Substitutions in a minibinder against a DUF6625 family protein

The target was a DUF6625 family protein from Pseudomonadaceae.

Target sequence: MFDSRSGSVTGNPSICFVIPYFGSWPFWMPLFLESCRRNPDIDWLLFTDCGTPPDLPHNVRIEHISYVDYCTLVSERLGIDFAPDNAYKLCDIKPALGYIHEDSLQGYDFWAFGDLDVAAAKTE

Starting sequence of the 63-residue minibinder: MRYYYYFDHELIYNNEGKSSIKEVKFESESDSISDIKKELEEKIEKEKDPAIIKVLRFFLSLL

Computed backbone of the complex, before any changes:
Amino acid sequence: MFDSRSGSVTGNPSICFVIPYFGSWPFWMPLFLESCRRNPDIDWLLFTDCGTPPDLPHNVRIEHISYVDYCTLVSERLGIDFAPDNAYKLCDIKPALGYIHEDSLQGYDFWAFGDLDVAAAKTE
Amino acid sequence: MRYYYYFDHELIYNNEGKSSIKEVKFESESDSISDIKKELEEKIEKEKDPAIIKVLRFFLSLL
């Protein structure tokens, strides 16, 4: 069993980042996707009403859903009335994303909530 | 020009009946992106947890 990518190695935990994102992709989305492509041992699951970017990495999945339908899903899973006016209120549900999307996360050792992270900010 | 780089993410164990969290955090500030990369590479070399290593390598690739 010599292959750094062997699926039977116990020291190879599976991780899925869950990112609900709505509106329009940020201008740095190609950079984010390239970072995902360079890290094929991690999967990303995006819930979004944005279009599918070109050349999507194999480890990035997009589940297309309208913002309204996503809020309905959240409300049903959590037993609450979640219907905020804008999508930045999605930060309030980040700790619960694993429960909300548990069917999609079957088989992963870990999940993480995340953003479409941007690496560096310059200071002047 | 100075650069500030910060990540603080939590990996949540997806096994029913366990409630453990692994915090993965990196913060650095420098005039040089390559110095920040080197600092993060050193953190990865010291790290033993394979899940944390995967996430730190992802942080590194964002630089």

All structures and binding outcomes described here were computed by a predictive model, not measured.

Trial 1 made the substitution Y13N in the starting design, which served as the first reference (the best design so far). Y13, in the binder's first strand, packed against target F110. The change was predicted to be neutral and was not kept. N13 still touched target F110, while binder E10 gained a backbone hydrogen bond and packing with target F113. The aromatic ring at position 13 therefore seemed dispensable.

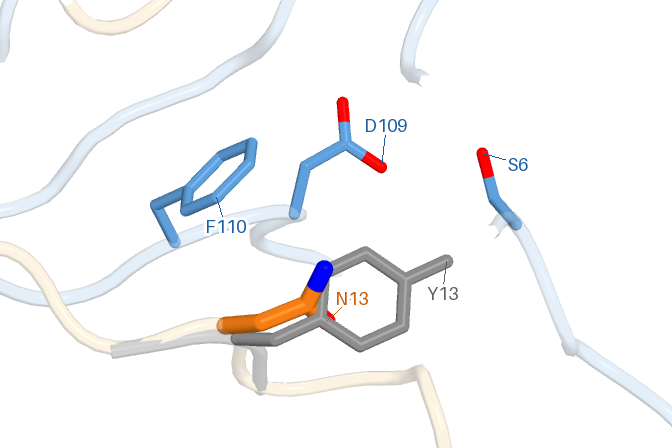
Y13N beside target D109 and F110, with the old side chain in gray, the new one in orange and target residues in blue. Each close-up shows one of several predicted models, with close polar atoms joined by dashes; the text goes by what most predictions agree on, which may be fewer bonds.

Trial 2 introduced L11E in the same strand, where the leucine lay against target I15 and F110. Predicted affinity was lower, and the reference was unchanged. The variant could not be placed reliably on the target, leaving its contacts uncertain. A plausible cause was the cost of stripping water from a carboxylate to set it against nonpolar side chains.

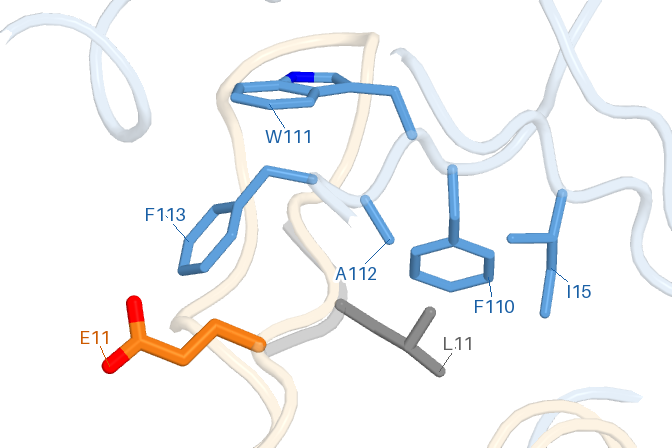
L11E with target I15, F110 and W111.

In trial 3, L11F replaced that leucine, next to target I15 and F110, with an aromatic residue. This was predicted to be harmless but brought no advantage, so leucine stayed. F11 met the same target residues, although the binder shifted its position. Taken with trial 2, this suggested that hydrophobic character mattered more here than exact shape.

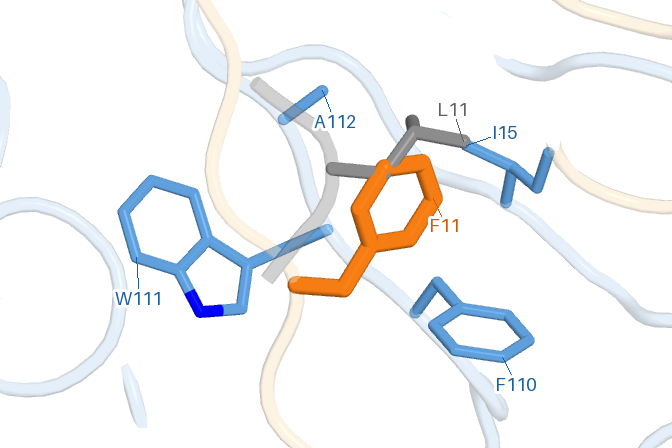
L11F with target I15, F110 and W111.

Trial 4 tested F58R in the binder's second helix. F58 rested on target S35, N39 and W44 and also formed a backbone hydrogen bond to N39. The substitution was predicted to be deleterious and was discarded. No dependable bound arrangement emerged for the variant. The flexible, charged arginine was probably a poor replacement for a flat nonpolar ring beside the target's tryptophan.

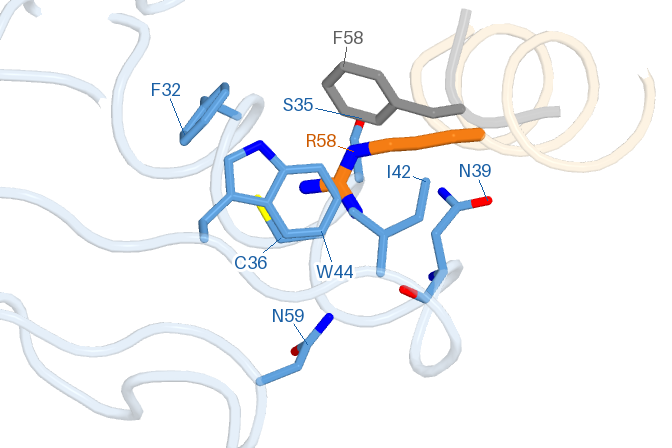
F58R overlaid on the reference pose, with target S35, N39 and W44.

Trial 5 returned to the first strand with E10Y. The glutamate had only grazed target W111, A112 and F113. The result was a predicted gain, and the variant became the reference. Y10 packed against target F113 and formed a backbone hydrogen bond with it. Since glutamate had made the same kinds of contact in trial 1 without benefit, the advantage may have come from the broader packing surface of the ring.

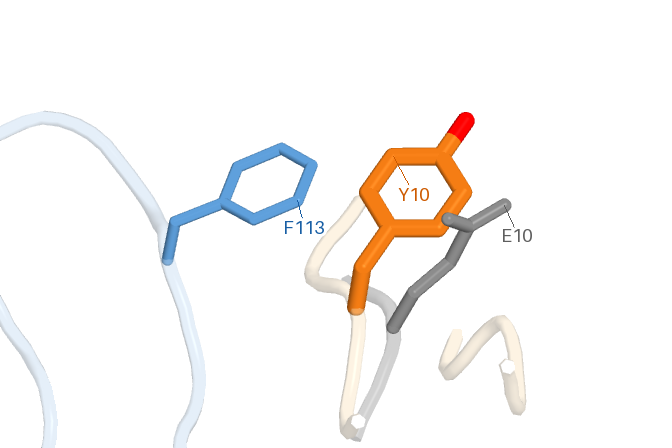
E10Y with target F113.

Trial 6, Y5F, removed the hydroxyl from a first-strand tyrosine that now only brushed target A119 and A120. Predicted affinity was about the same, and tyrosine was retained. F5 made only a glancing contact with target V118, so the hydroxyl appeared to contribute little at this loosely engaged position.

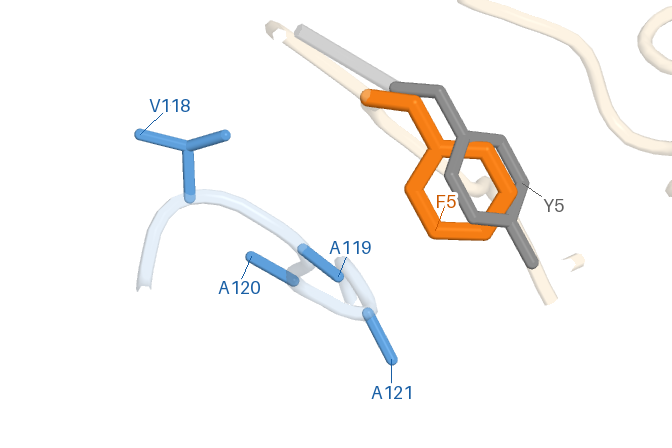
Y5F with target V118, A119 and A120.

In trial 7, F7L shrank a first-strand side chain that packed against target V118 in the reference. The substitution was predicted to be neutral and was not adopted. L7 scarcely reached target D117 and V118, but binder L62 came against V118, binder M1 met target K122, and binder E29 hydrogen-bonded to target T123. These additions may have offset the looser fit at position 7.

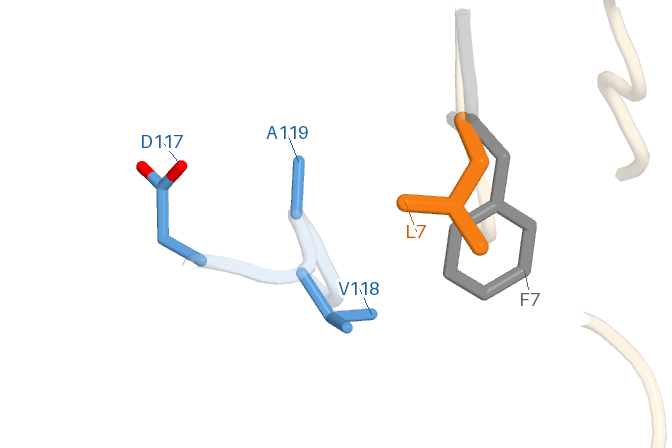
F7L with target D117, V118 and A119.

Trial 8 placed N14K in the loop after the first strand. The asparagine side chain hydrogen-bonded to the backbone of target L105 and Y108, and the residue also paired through its backbone with target D109 and packed against F110 and W111. The change was predicted to be harmful, and N14 was kept. K14 preserved the D109 pairing and touched target L105 and W111, but the side-chain hydrogen bonds were gone. A short amide apparently fitted this stretch of target backbone in a way that lysine could not.

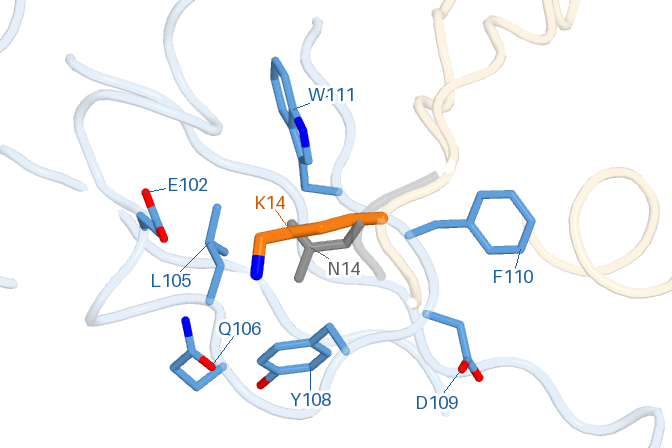
N14K with target L105, Y108, D109 and W111.

Trial 9 combined N15K and G17K in the same loop. N15 had made marginal contact with target D109, and G17 had no consistent partner. The pair was predicted to be beneficial and was carried forward. K15 packed against target D109 and formed a salt bridge with it, whereas K17 found no stable contact. Elsewhere, binder Y3 reached target A121. Positive charge near the aspartate was the likely reason, although neither lysine was tested alone.

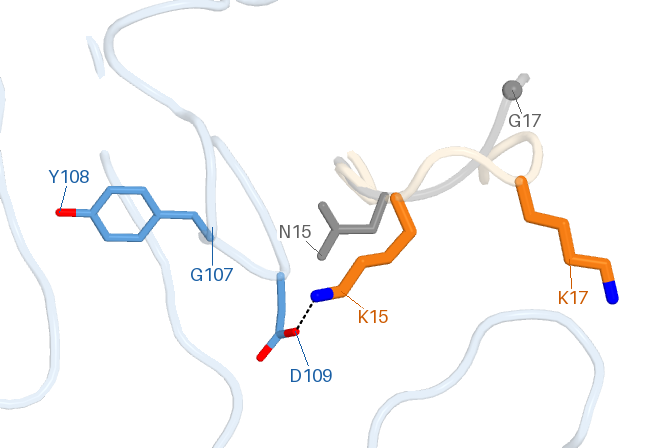
N15K and G17K with target G107, Y108 and D109.

Trial 10 brought together K48N, in a loop, and A51S and F58T, in the second helix. K48 had no lasting contact with the target, A51 sat against target P13 and F110, and F58 lay among target F32, S35, N39 and W44. Predicted affinity was far lower, and the set was rejected. N48 remained unengaged and S51 kept the alanine's partners, but T58 no longer reached target F32 or S35, and binder S61 lost its hydrogen bonding to S35. In line with trial 4, removal of the large ring was a likely cause, though a polar serine against nonpolar residues may also have been costly.

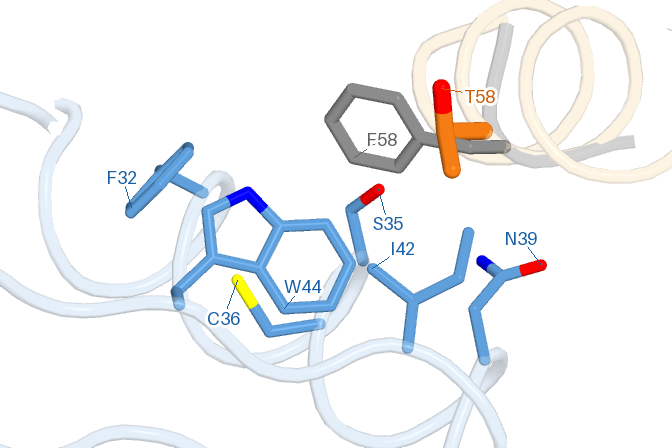
F58T with target F32, S35, N39 and W44.

Trial 11 made H9F in the first strand, where the histidine contacted target F17 and G114. This was predicted to be helpful, and the reference was updated. F9 packed against target F17, which presumably favored a wholly nonpolar ring over the polar imidazole. The binder's N terminus also engaged, with M1 against target A120 and A121 and R2 in a backbone hydrogen bond with A121, so part of the effect may have been indirect.

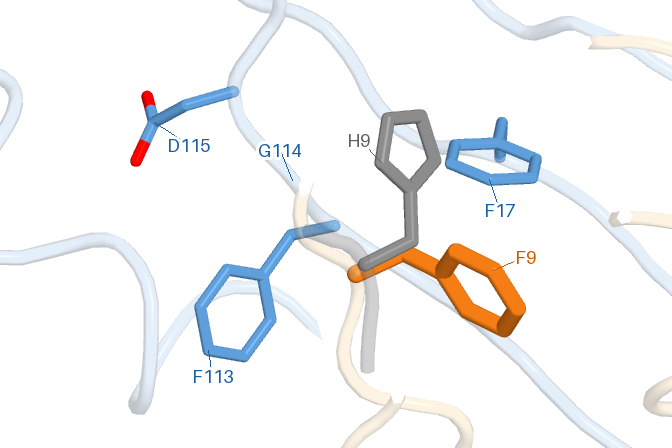
H9F with target F17, F113 and G114.

Trial 12 combined D8E and Y13P in the first strand with E16G in the following loop. D8 paired through its backbone with target D115, close to that residue's like charge, while Y13 touched target V9 and F110 and E16 had no regular partner. Predicted affinity was higher, and all three substitutions entered the reference. E8 kept both the pairing and the nearby like charge, P13 lay against target F110, and G16 stayed free. Binder K17 now formed a salt bridge with target D109, and binder K15 with target E102, although binder N14 lost some packing. Proline and glycine may have reshaped the loop to position the lysines, helped by the removal of a negative charge, but the individual contributions were not separated.

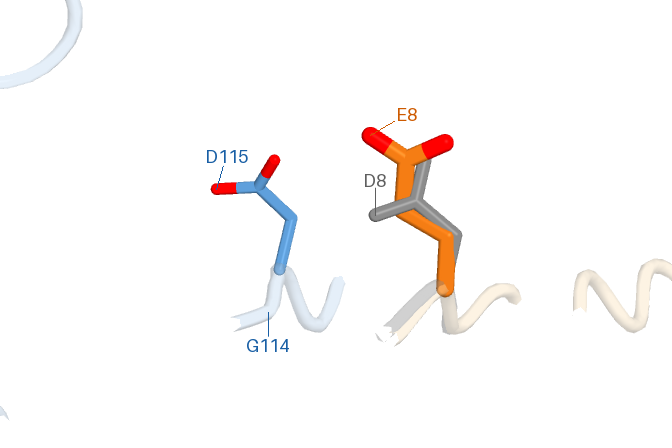
D8E with target G114 and D115.

Trial 13 tested I12Y in the first strand with K54L and V55I in the second helix. I12 paired with the backbone of target W111 and packed against W111 and F113. K54 hydrogen-bonded to target N12 and the backbone of target P13 while lying along I15, D41 and I42, and V55 touched target F17. The combination gave a predicted loss and was dropped. Y12 held on to target W111 but not F113, L54 kept the packing without the hydrogen bonds, and I55 added contact with target I15. The binder's N terminus also loosened. The missing lysine amine offered one explanation, and a poorer fit of tyrosine at position 12 another.

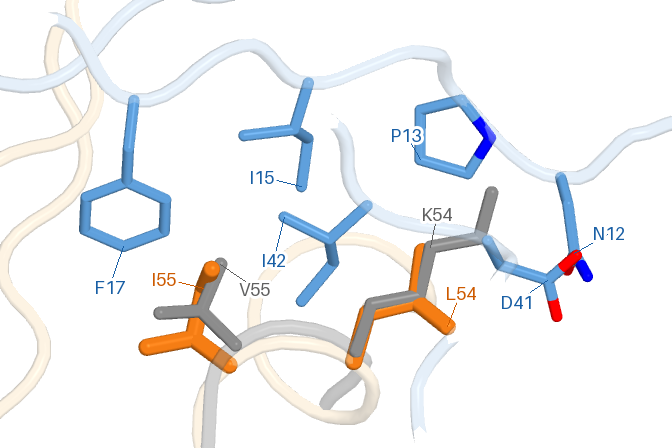
K54L and V55I with target N12, P13, I15 and F17.

In trial 14, Y3F altered a residue near the start of the first strand that rested on target A120. Predicted affinity hardly moved, and the reference stood. F3 made the same contact, which suggested that the ring did the packing and the hydroxyl was not needed.

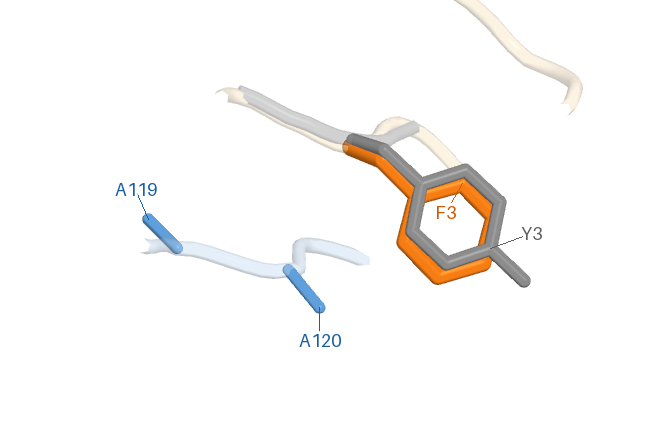
Y3F with target A119 and A120.

Trial 15 joined the first-strand substitutions R2I and Y5D to V55I in the helix. R2 paired with the backbone of target A121, Y5 by now packed against target L116 and V118, and V55 met target F17. The set was predicted to be strongly deleterious and was not kept. I2 lay against target L31 instead, D5 had no stable contact, and I55 remained on target F17. Binder Y4 lost its backbone hydrogen bond with target A119, and binder M1 left target A120 and K122. The start of the strand seemed to have come unpaired, plausibly because aspartate suited the nonpolar patch poorly, though the other substitutions could not be excluded.

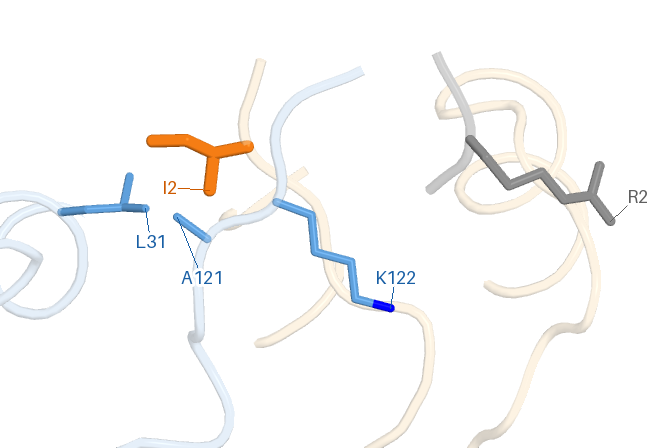
R2I with target L31, A121 and K122, showing the reference binder overlaid on the variant's pose.

Trial 16, D31E, lengthened an acidic loop residue that only just reached target T123. The change was predicted to be neutral, and aspartate was retained. E31 packed against T123, but this peripheral contact apparently added little.

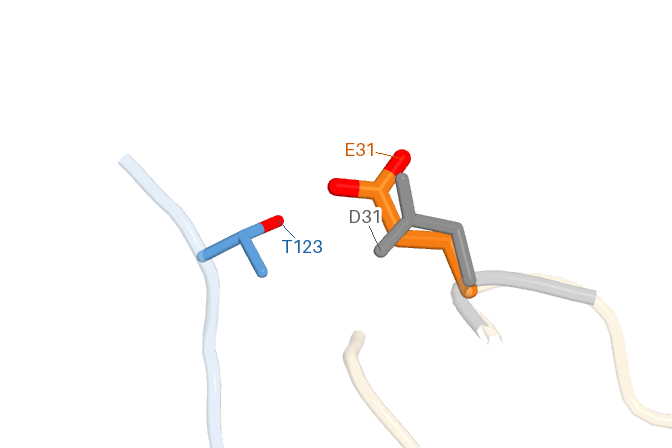
D31E with target T123.

Trial 17 restored three starting residues through Y10E, K15N and K17G. Y10 had backbone pairing and packing with target F113, and K15 and K17 formed salt bridges with target E102 and D109, respectively. The reversal was predicted to be harmful, leaving the reference in place. E10 kept both kinds of contact with F113, whereas N15 and G17 had no persistent partners, and binder M1 and R2 lost their hold on target A121. The vanished salt bridges were the most evident explanation, although trial 5 suggested that the tyrosine ring also counted.

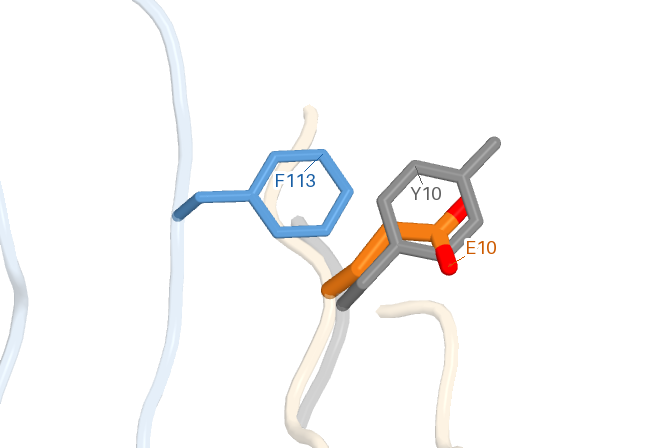
Y10E with target F113.

Trial 18 combined R2A, Y5F and N14D. R2 paired with target A121, Y5 lay on target L116 and V118, and N14 hydrogen-bonded to the backbone of target L105, Y108 and D109. Predicted affinity was lower, and the variant was set aside. A2 and F5 preserved the earlier contacts, but D14 kept only the backbone pairing with D109, and binder K15 lost its salt bridge to target E102. Unlike an amide, a carboxylate cannot donate hydrogen bonds to backbone carbonyls. That made N14D the likeliest cause, consistent with trial 8, though it was not tested alone.

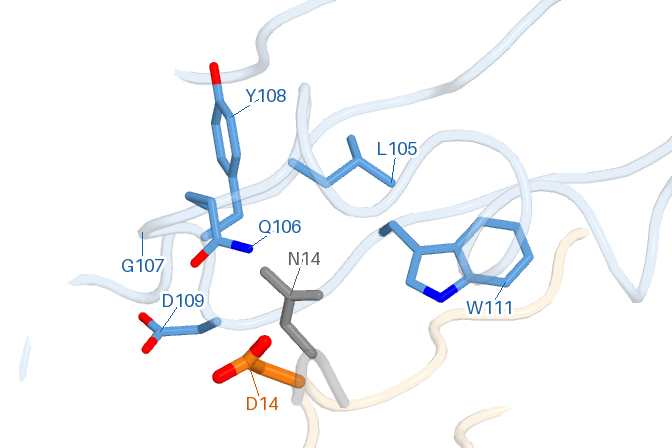
N14D with target L105, Y108 and D109.

The best design overall was the reference established in trial 12, which carried D8E, H9F, E10Y, Y13P, N15K, E16G and G17K. Its predicted affinity was far higher than that of the starting design, and its interface was modelled with confidence.

Final sequence: MRYYYYFEFYLIPNKGKKSSIKEVKFESESDSISDIKKELEEKIEKEKDPAIIKVLRFFLSLL

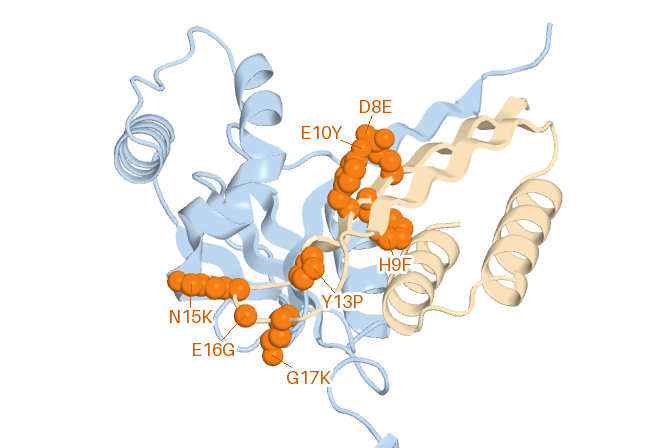
The final complex, with the target in pale blue, the binder in pale orange and side chains that differ from the start as orange spheres.

Overall, the predictions favored a binder whose first strand paired along the target backbone from W111 to A121 and covered the neighboring nonpolar side chains. The preferred residues were phenylalanine at binder position 9 against target F17, tyrosine at 10 against target F113, and leucine or phenylalanine at 11 against target I15 and F110. Isoleucine at 12 and an aromatic residue at 5 appeared useful on less direct evidence. In the following loop, the predictions favored asparagine at 14, for hydrogen bonds to the target backbone, and lysines at 15 and 17, facing target E102 and D109. On the second helix, they favored phenylalanine at 58 beside target F32 and W44 and, less certainly, lysine at 54, which could both pack and hydrogen-bond.

Binder positions 3, 7, 13 and 31 tolerated the substitutions tried. The changes to avoid, according to the predictions, were glutamate at 11, arginine at 58 and loss of the amide at 14, and probably also a small polar residue at 58 or an acidic one at 5.